Designing a minibinder against an NAD-dependent epimerase/dehydratase domain-containing protein

The target is an NAD-dependent epimerase/dehydratase domain-containing protein, with the sequence: MRLFNTYGPRMRGDDGRAVPTFVRQALAGEPLTVTGDGLQTRSLCYIDDTVSGVLAAAAHGMRGPVNIGGASEITMLGLARLVIALAGSRSEIHCVDRPVDDPAVRRPDITLARDKLGWEPHVPTEEGLRRTIDWFRAGA

The starting binder is: SLKMVLKPLMAKFYRELESLAYILAKGDDDNLDEIESTLMATARKFLKAFKAMKEVVGPEEAQAEFEDIKAQ

All structures and binding effects here come from computation, and none is measured.

The first variant is Y14A + L17M, and with the starting design as the reference, the predicted outcome is a large loss. In the reference, binder Y14 lies against target R10, I47 and V51, and binder L17 against target L3, I47 and T50. The variant cannot be placed on the target reliably. Alanine removes a whole aromatic ring from a mostly nonpolar patch, a plausible cause, though the methionine may contribute.

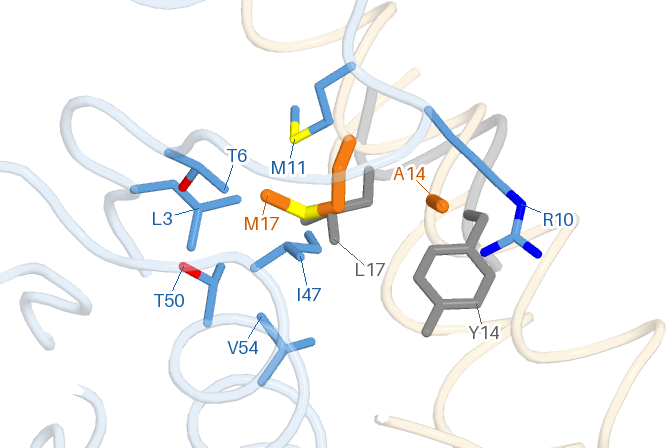
Y14A + L17M near target L3, R10, I47 and T50, with old side chains gray, new ones orange and target residues blue. Throughout, dashed lines are the polar contacts of just the one model drawn; the text follows the consensus of the predictions, so the two can differ.

Under E36L + K70E, the interface is expected to become weaker. Binder E36 hydrogen-bonds to the backbone of target M1, which a leucine side chain cannot do. Binder K70 makes a backbone hydrogen bond to target R10, whereas E70 sits against target D48, where the negative charges probably repel. Binder F13 and L17 also lose some nonpolar contact.

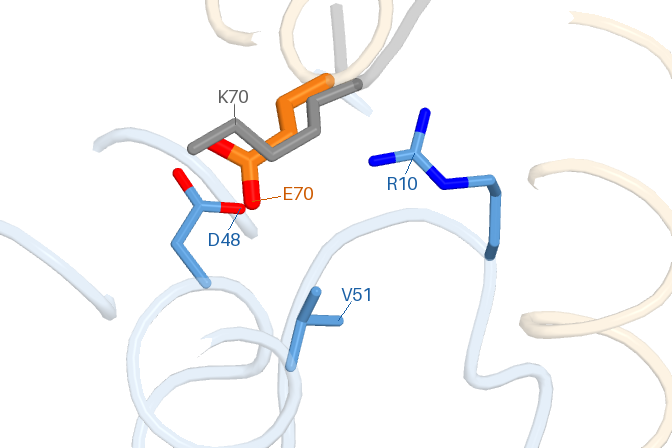
K70E with target R10, D48 and V51.

The V5T + S19F variant probably binds the target better. Both positions are in the binder's first helix, and neither touches the target steadily before or after. A few contacts elsewhere even disappear, including that of binder L17 with target L3, so the contacts do not explain the gain. This variant becomes the reference.

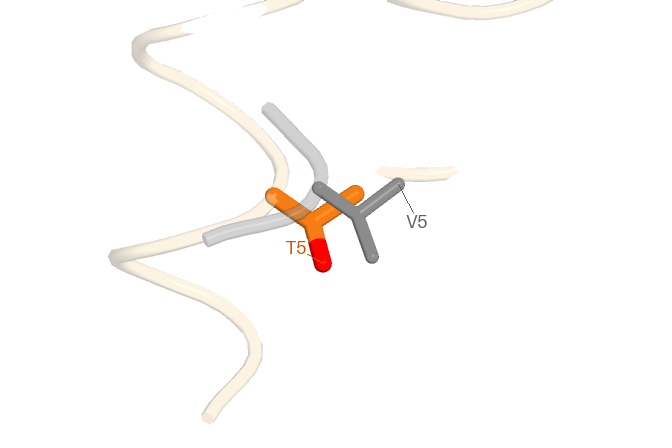
V5T, with no target residue close enough to be drawn.

With Y14W + A25K + E36T + F66M on the binder, predicted binding is far below the reference. No dependable binding mode emerges. The mutations enlarge the ring beside target I47 and V51, put a positive charge by target R17, shorten a side chain that grazes target M1, and remove a ring from target L55. Crowding and repulsion are both possible, but no single mutation can be blamed.

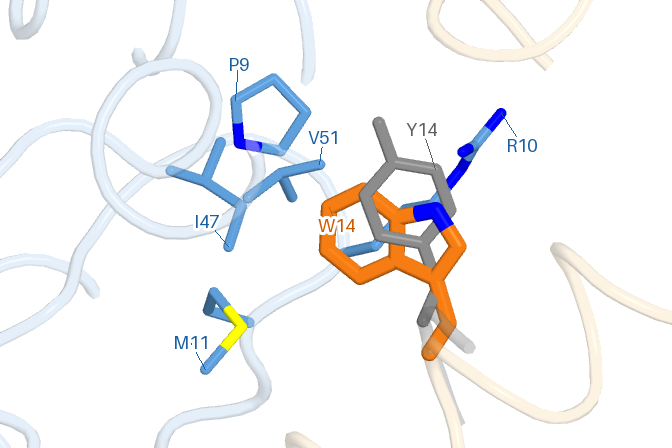
Y14W with target R10, I47 and V51.

Against the reference, E18Q + E60K is predicted to be weaker. Binder E18 rests on target M11 and forms a salt bridge with target R17. Neutral glutamine gives up both and hydrogen-bonds to the backbone of target P9. Binder position 60 stays off the interface, so the lost charge pair is the likelier cause, despite a new hydrogen bond from binder Y14 to target D48.

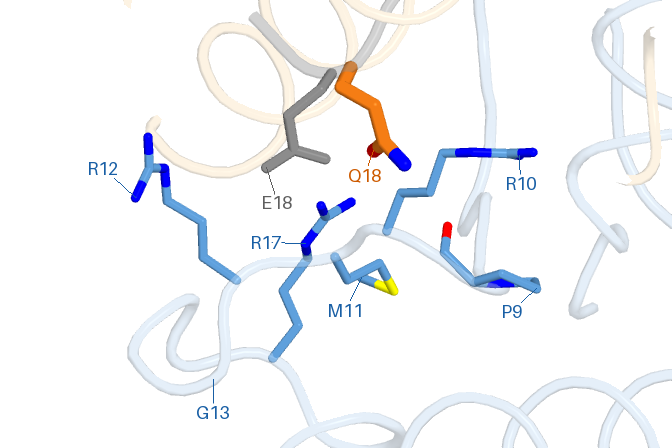
E18Q with target P9, M11 and R17.

For E18G + L39N + M40G + K70R, the computed outcome is a large loss. The binder's position becomes uncertain. The same salt bridge is removed, and the second helix loses nonpolar side chains: binder L39 covers target V54, and binder M40 covers target M1, A57 and A58. Glycines also tend to destabilize helices, so the fold itself may suffer.

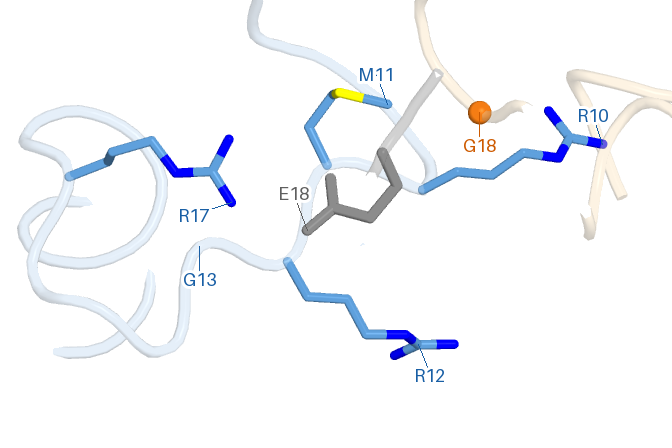
E18G, laid onto the reference pose, with target M11 and R17.

Under A43Y + I69E, the modelled interface becomes much weaker. Binder A43, in the second helix, just reaches target V54, L55 and A58, and the backbone of binder I69 hydrogen-bonds to target R10. Tyrosine may be too large for the space, and glutamate adds charge to the third helix, but the variant has no trustworthy placement in which to check either idea.

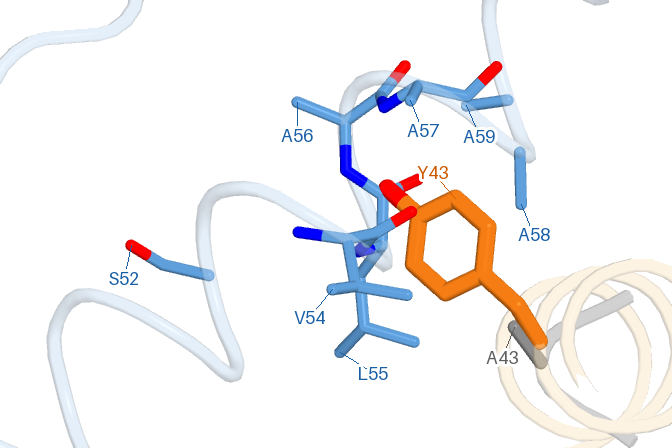
A43Y, laid onto the reference pose, with target V54, L55 and A58.

The L47F + F66L variant probably binds much worse. Binder L47 fits against target L55, A58 and A59, while the flat ring of F47 keeps only A59. Binder F66 also touches target L55, and the shorter leucine makes no lasting contact. Both mutations withdraw from L55, which suggests that covering this hydrophobic side chain matters.

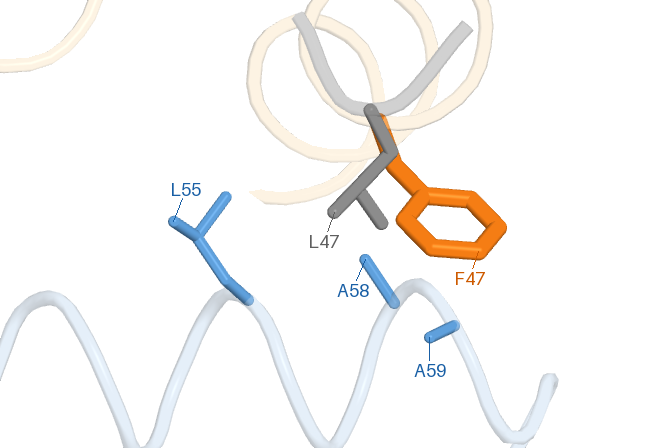
L47F with target L55, A58 and A59.

With L17Y + L39T + R44M + K70E on the binder, predicted binding drops far below the reference. The binder shifts on the target. Its position 17 leaves target I47 and T50 for V51, V54 and L55, and binder Y22 gains hydrogen bonds to the backbone of target G8 and P9. Binder M44 settles on target A58, but binder M10 and F13 lose nonpolar contacts, T39 only skims target V54, and E70 again approaches target D48. These costs apparently outweigh the new contacts.

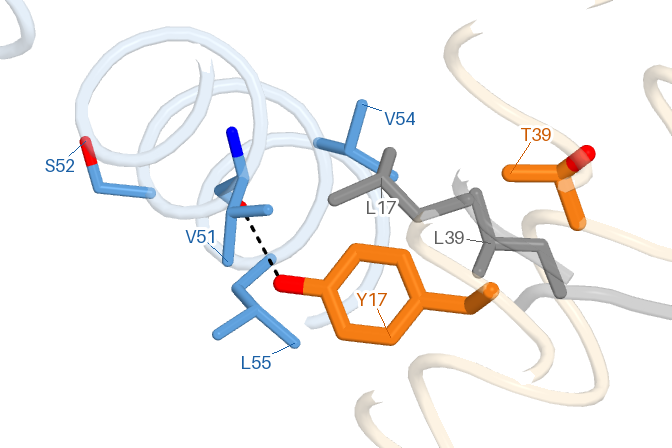
L17Y + L39T, with the old binder laid onto the new pose, beside target V51, V54 and L55.

Against the reference, M40L + R44K is computed to be about equivalent. Binder L40 keeps the methionine's contacts with target M1 and A58 but misses A57, while binder K44 lies more fully on A58 than the arginine does. Both mutations preserve side-chain character, which may explain the tolerance. The reference is unchanged.

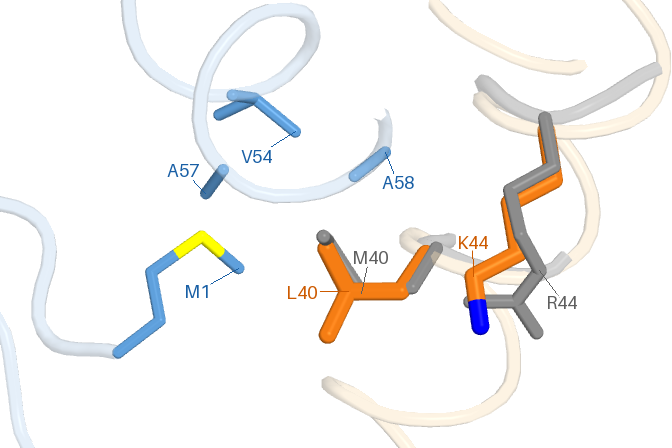
M40L + R44K with target M1, A57 and A58.

For A43M + F46L, the predicted outcome is a large loss. Binder M43 presses against target V54, L55 and A58, which alanine only brushes, but replacing binder F46 with leucine loses its contact with target L55. Binder M10 also leaves target V51. Even with a new salt bridge from binder D33 to target R2, added bulk at 43 does not appear to substitute for the ring at 46, and may itself crowd the interface.

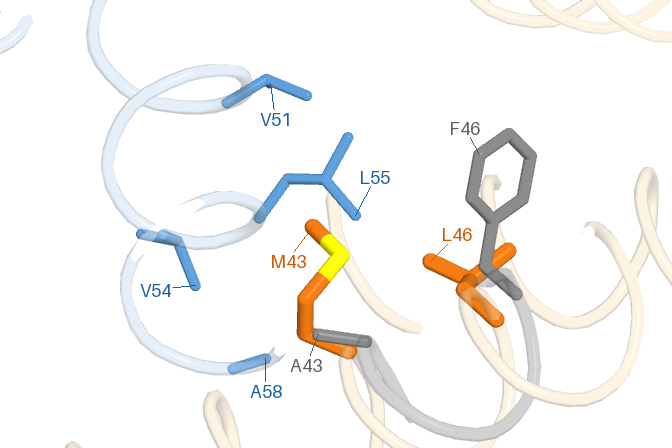
A43M + F46L with target V51, V54, L55 and A58.

Under E18D + A43H + L47W + I69Q, the interface is expected to become much weaker. No credible arrangement of the complex appears. Aspartate shortens the binder's reach toward target R17, while histidine and tryptophan bring rings into the area around target L55 and A58. Every variant so far that enlarges binder position 43 or 47 fares badly, though always with other mutations present.

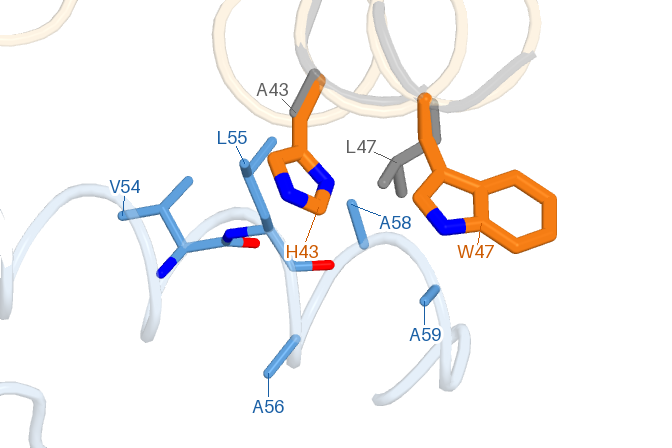
A43H + L47W, laid onto the reference pose, with target V54, L55, A58 and A59.

The M10V + F66W variant probably binds about as well as the reference. Shortening binder M10 loses its contact with target V51, but binder W66 reaches V51 in place of the L55 that phenylalanine touches. Binder E36 also regains its hydrogen bond to target M1. These changes may offset one another, and the variant is not carried forward.

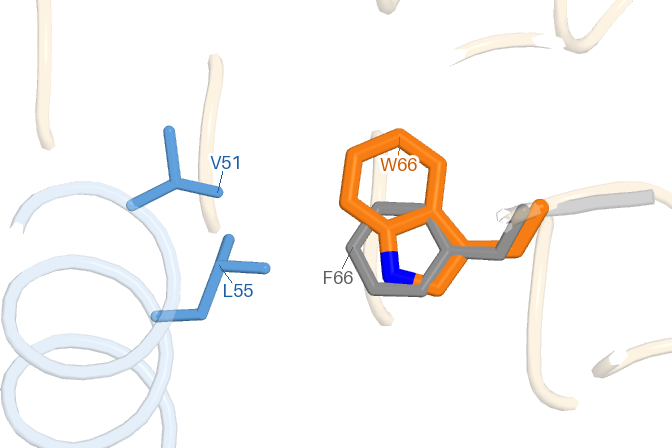
F66W with target V51 and L55.

With L17N + F46Y on the binder, predicted binding rises far above the reference. The binder shifts again. Its position 17 leaves target I47 and T50, and the asparagine only grazes V51, V54 and L55, while binder Y46 keeps a ring on L55. Binder M10 and F13 lose their hold on V51, and binder R15 and E18 come against target R10, R15 despite the like charge. The gain may come from this rearrangement, since neither new side chain adds much contact. This variant becomes the reference.

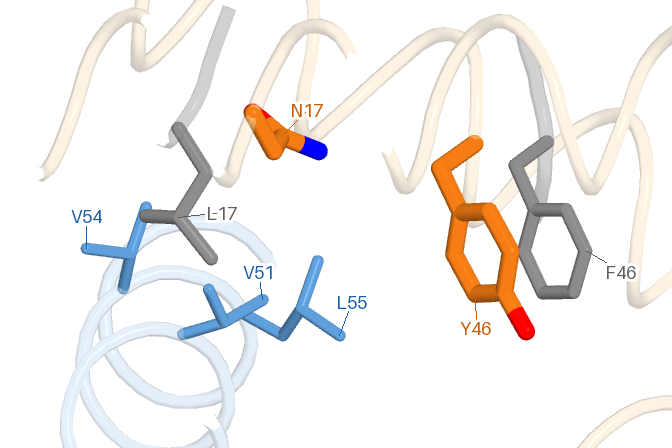
L17N + F46Y, with the old binder laid onto the new pose, beside target V51, V54 and L55.

Against this reference, F13Q + E16Q + E18Q + Y46F is predicted to be stronger. Binder positions 13 and 16 are off the interface, and position 46 touches target L55 with either ring, so the hydroxyl seems dispensable. Binder E18 now pairs with target R10 but also lies near the negative D48. Glutamine gives up the salt bridge, stays on target I47 and replaces the repulsion with a hydrogen bond to D48. That may explain why E18Q accompanies a gain here and a loss earlier, when the glutamate pairs with target R17. All four mutations are carried forward.

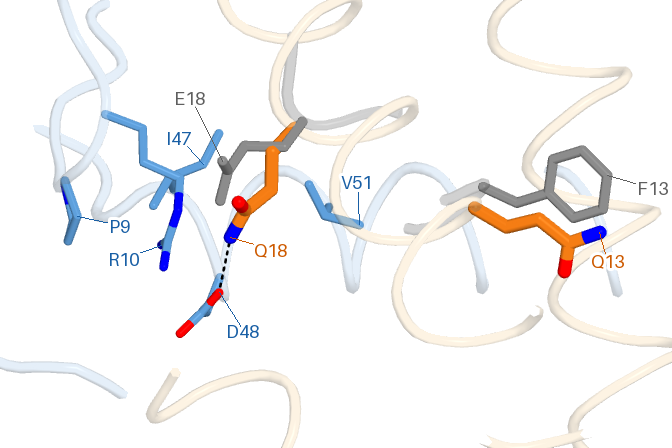
F13Q + E18Q with target R10, I47, D48 and V51.

For N17L + A41S, the computed outcome is a wash. Restoring the binder's leucine firms up a light contact with target V51, and binder position 41 stays clear of the target. Asparagine at 17 therefore seems unnecessary once the other mutations are in place. The reference stays as it is.

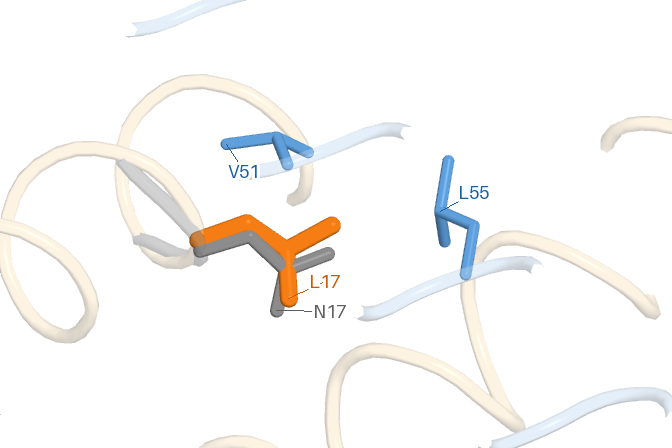
N17L with target V51 and L55.

Under Q18W + Y22W, the modelled interface becomes much weaker. Binder W18 spreads over target P9, R10, I47 and V51 but loses the hydrogen bond to D48. Binder Y22 nestles among target T6, Y7, G8, M11 and I47 and hydrogen-bonds to the backbone of G8 and P9. Tryptophan keeps part of that packing and a backbone hydrogen bond to target R17, but loses the bonds to G8 and P9. Extra surface apparently cannot replace well-placed polar groups.

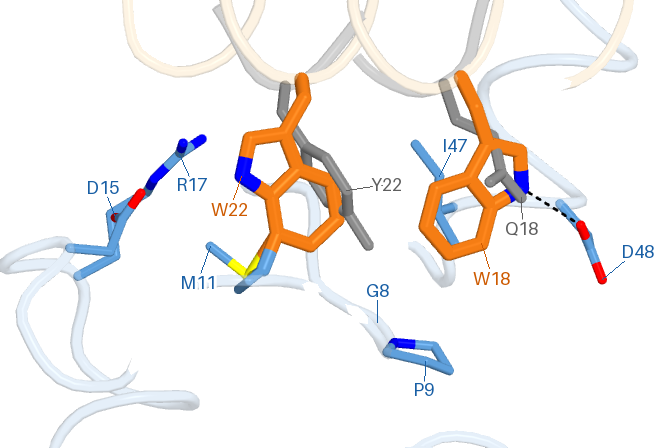
Q18W + Y22W with target G8, P9, M11, R17, I47 and D48.

The best design overall carries V5T + F13Q + E16Q + L17N + E18Q + S19F. It has a confidently modelled interface and is predicted to bind far better than the start. Its sequence is: SLKMTLKPLMAKQYRQNQFLAYILAKGDDDNLDEIESTLMATARKFLKAFKAMKEVVGPEEAQAEFEDIKAQ

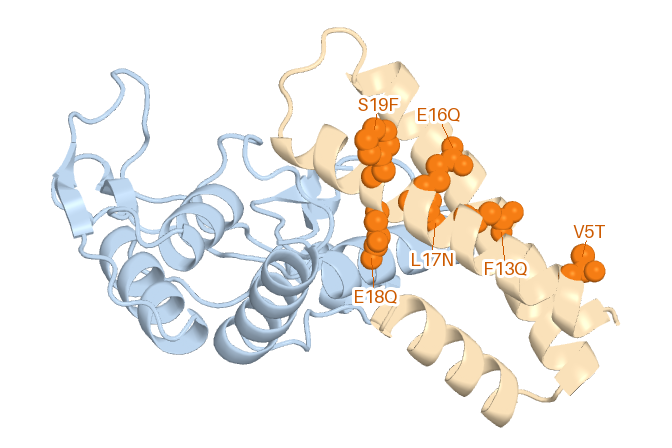
The final complex, with the target pale blue, the binder pale orange and side chains that differ from the start as orange spheres.

The predictions favor a binder that combines nonpolar cover of the target's helical surface with hydrogen bonds around target D48 and the nearby loop. On the nonpolar side, they favor hydrophobic side chains at binder positions 39 and 40 over target V54 and A58, an aromatic ring at 46 against target L55, and leucine at 47 against target L55, A58 and A59. On the polar side, they favor binder Y14 and a neutral Q18 hydrogen-bonding to target D48, and Y22 bonding to the backbone of target G8 and P9. Binder position 17 accepts asparagine or leucine in the final arrangement.

The predictions disfavor acidic side chains near target D48, bulk at binder position 43, rings at 47, tryptophans at 18 and 22, and changes that uncover target L55 without compensation. Because every variant combines mutations, these preferences are inferences, and those at binder position 18 appear to depend on how the binder sits.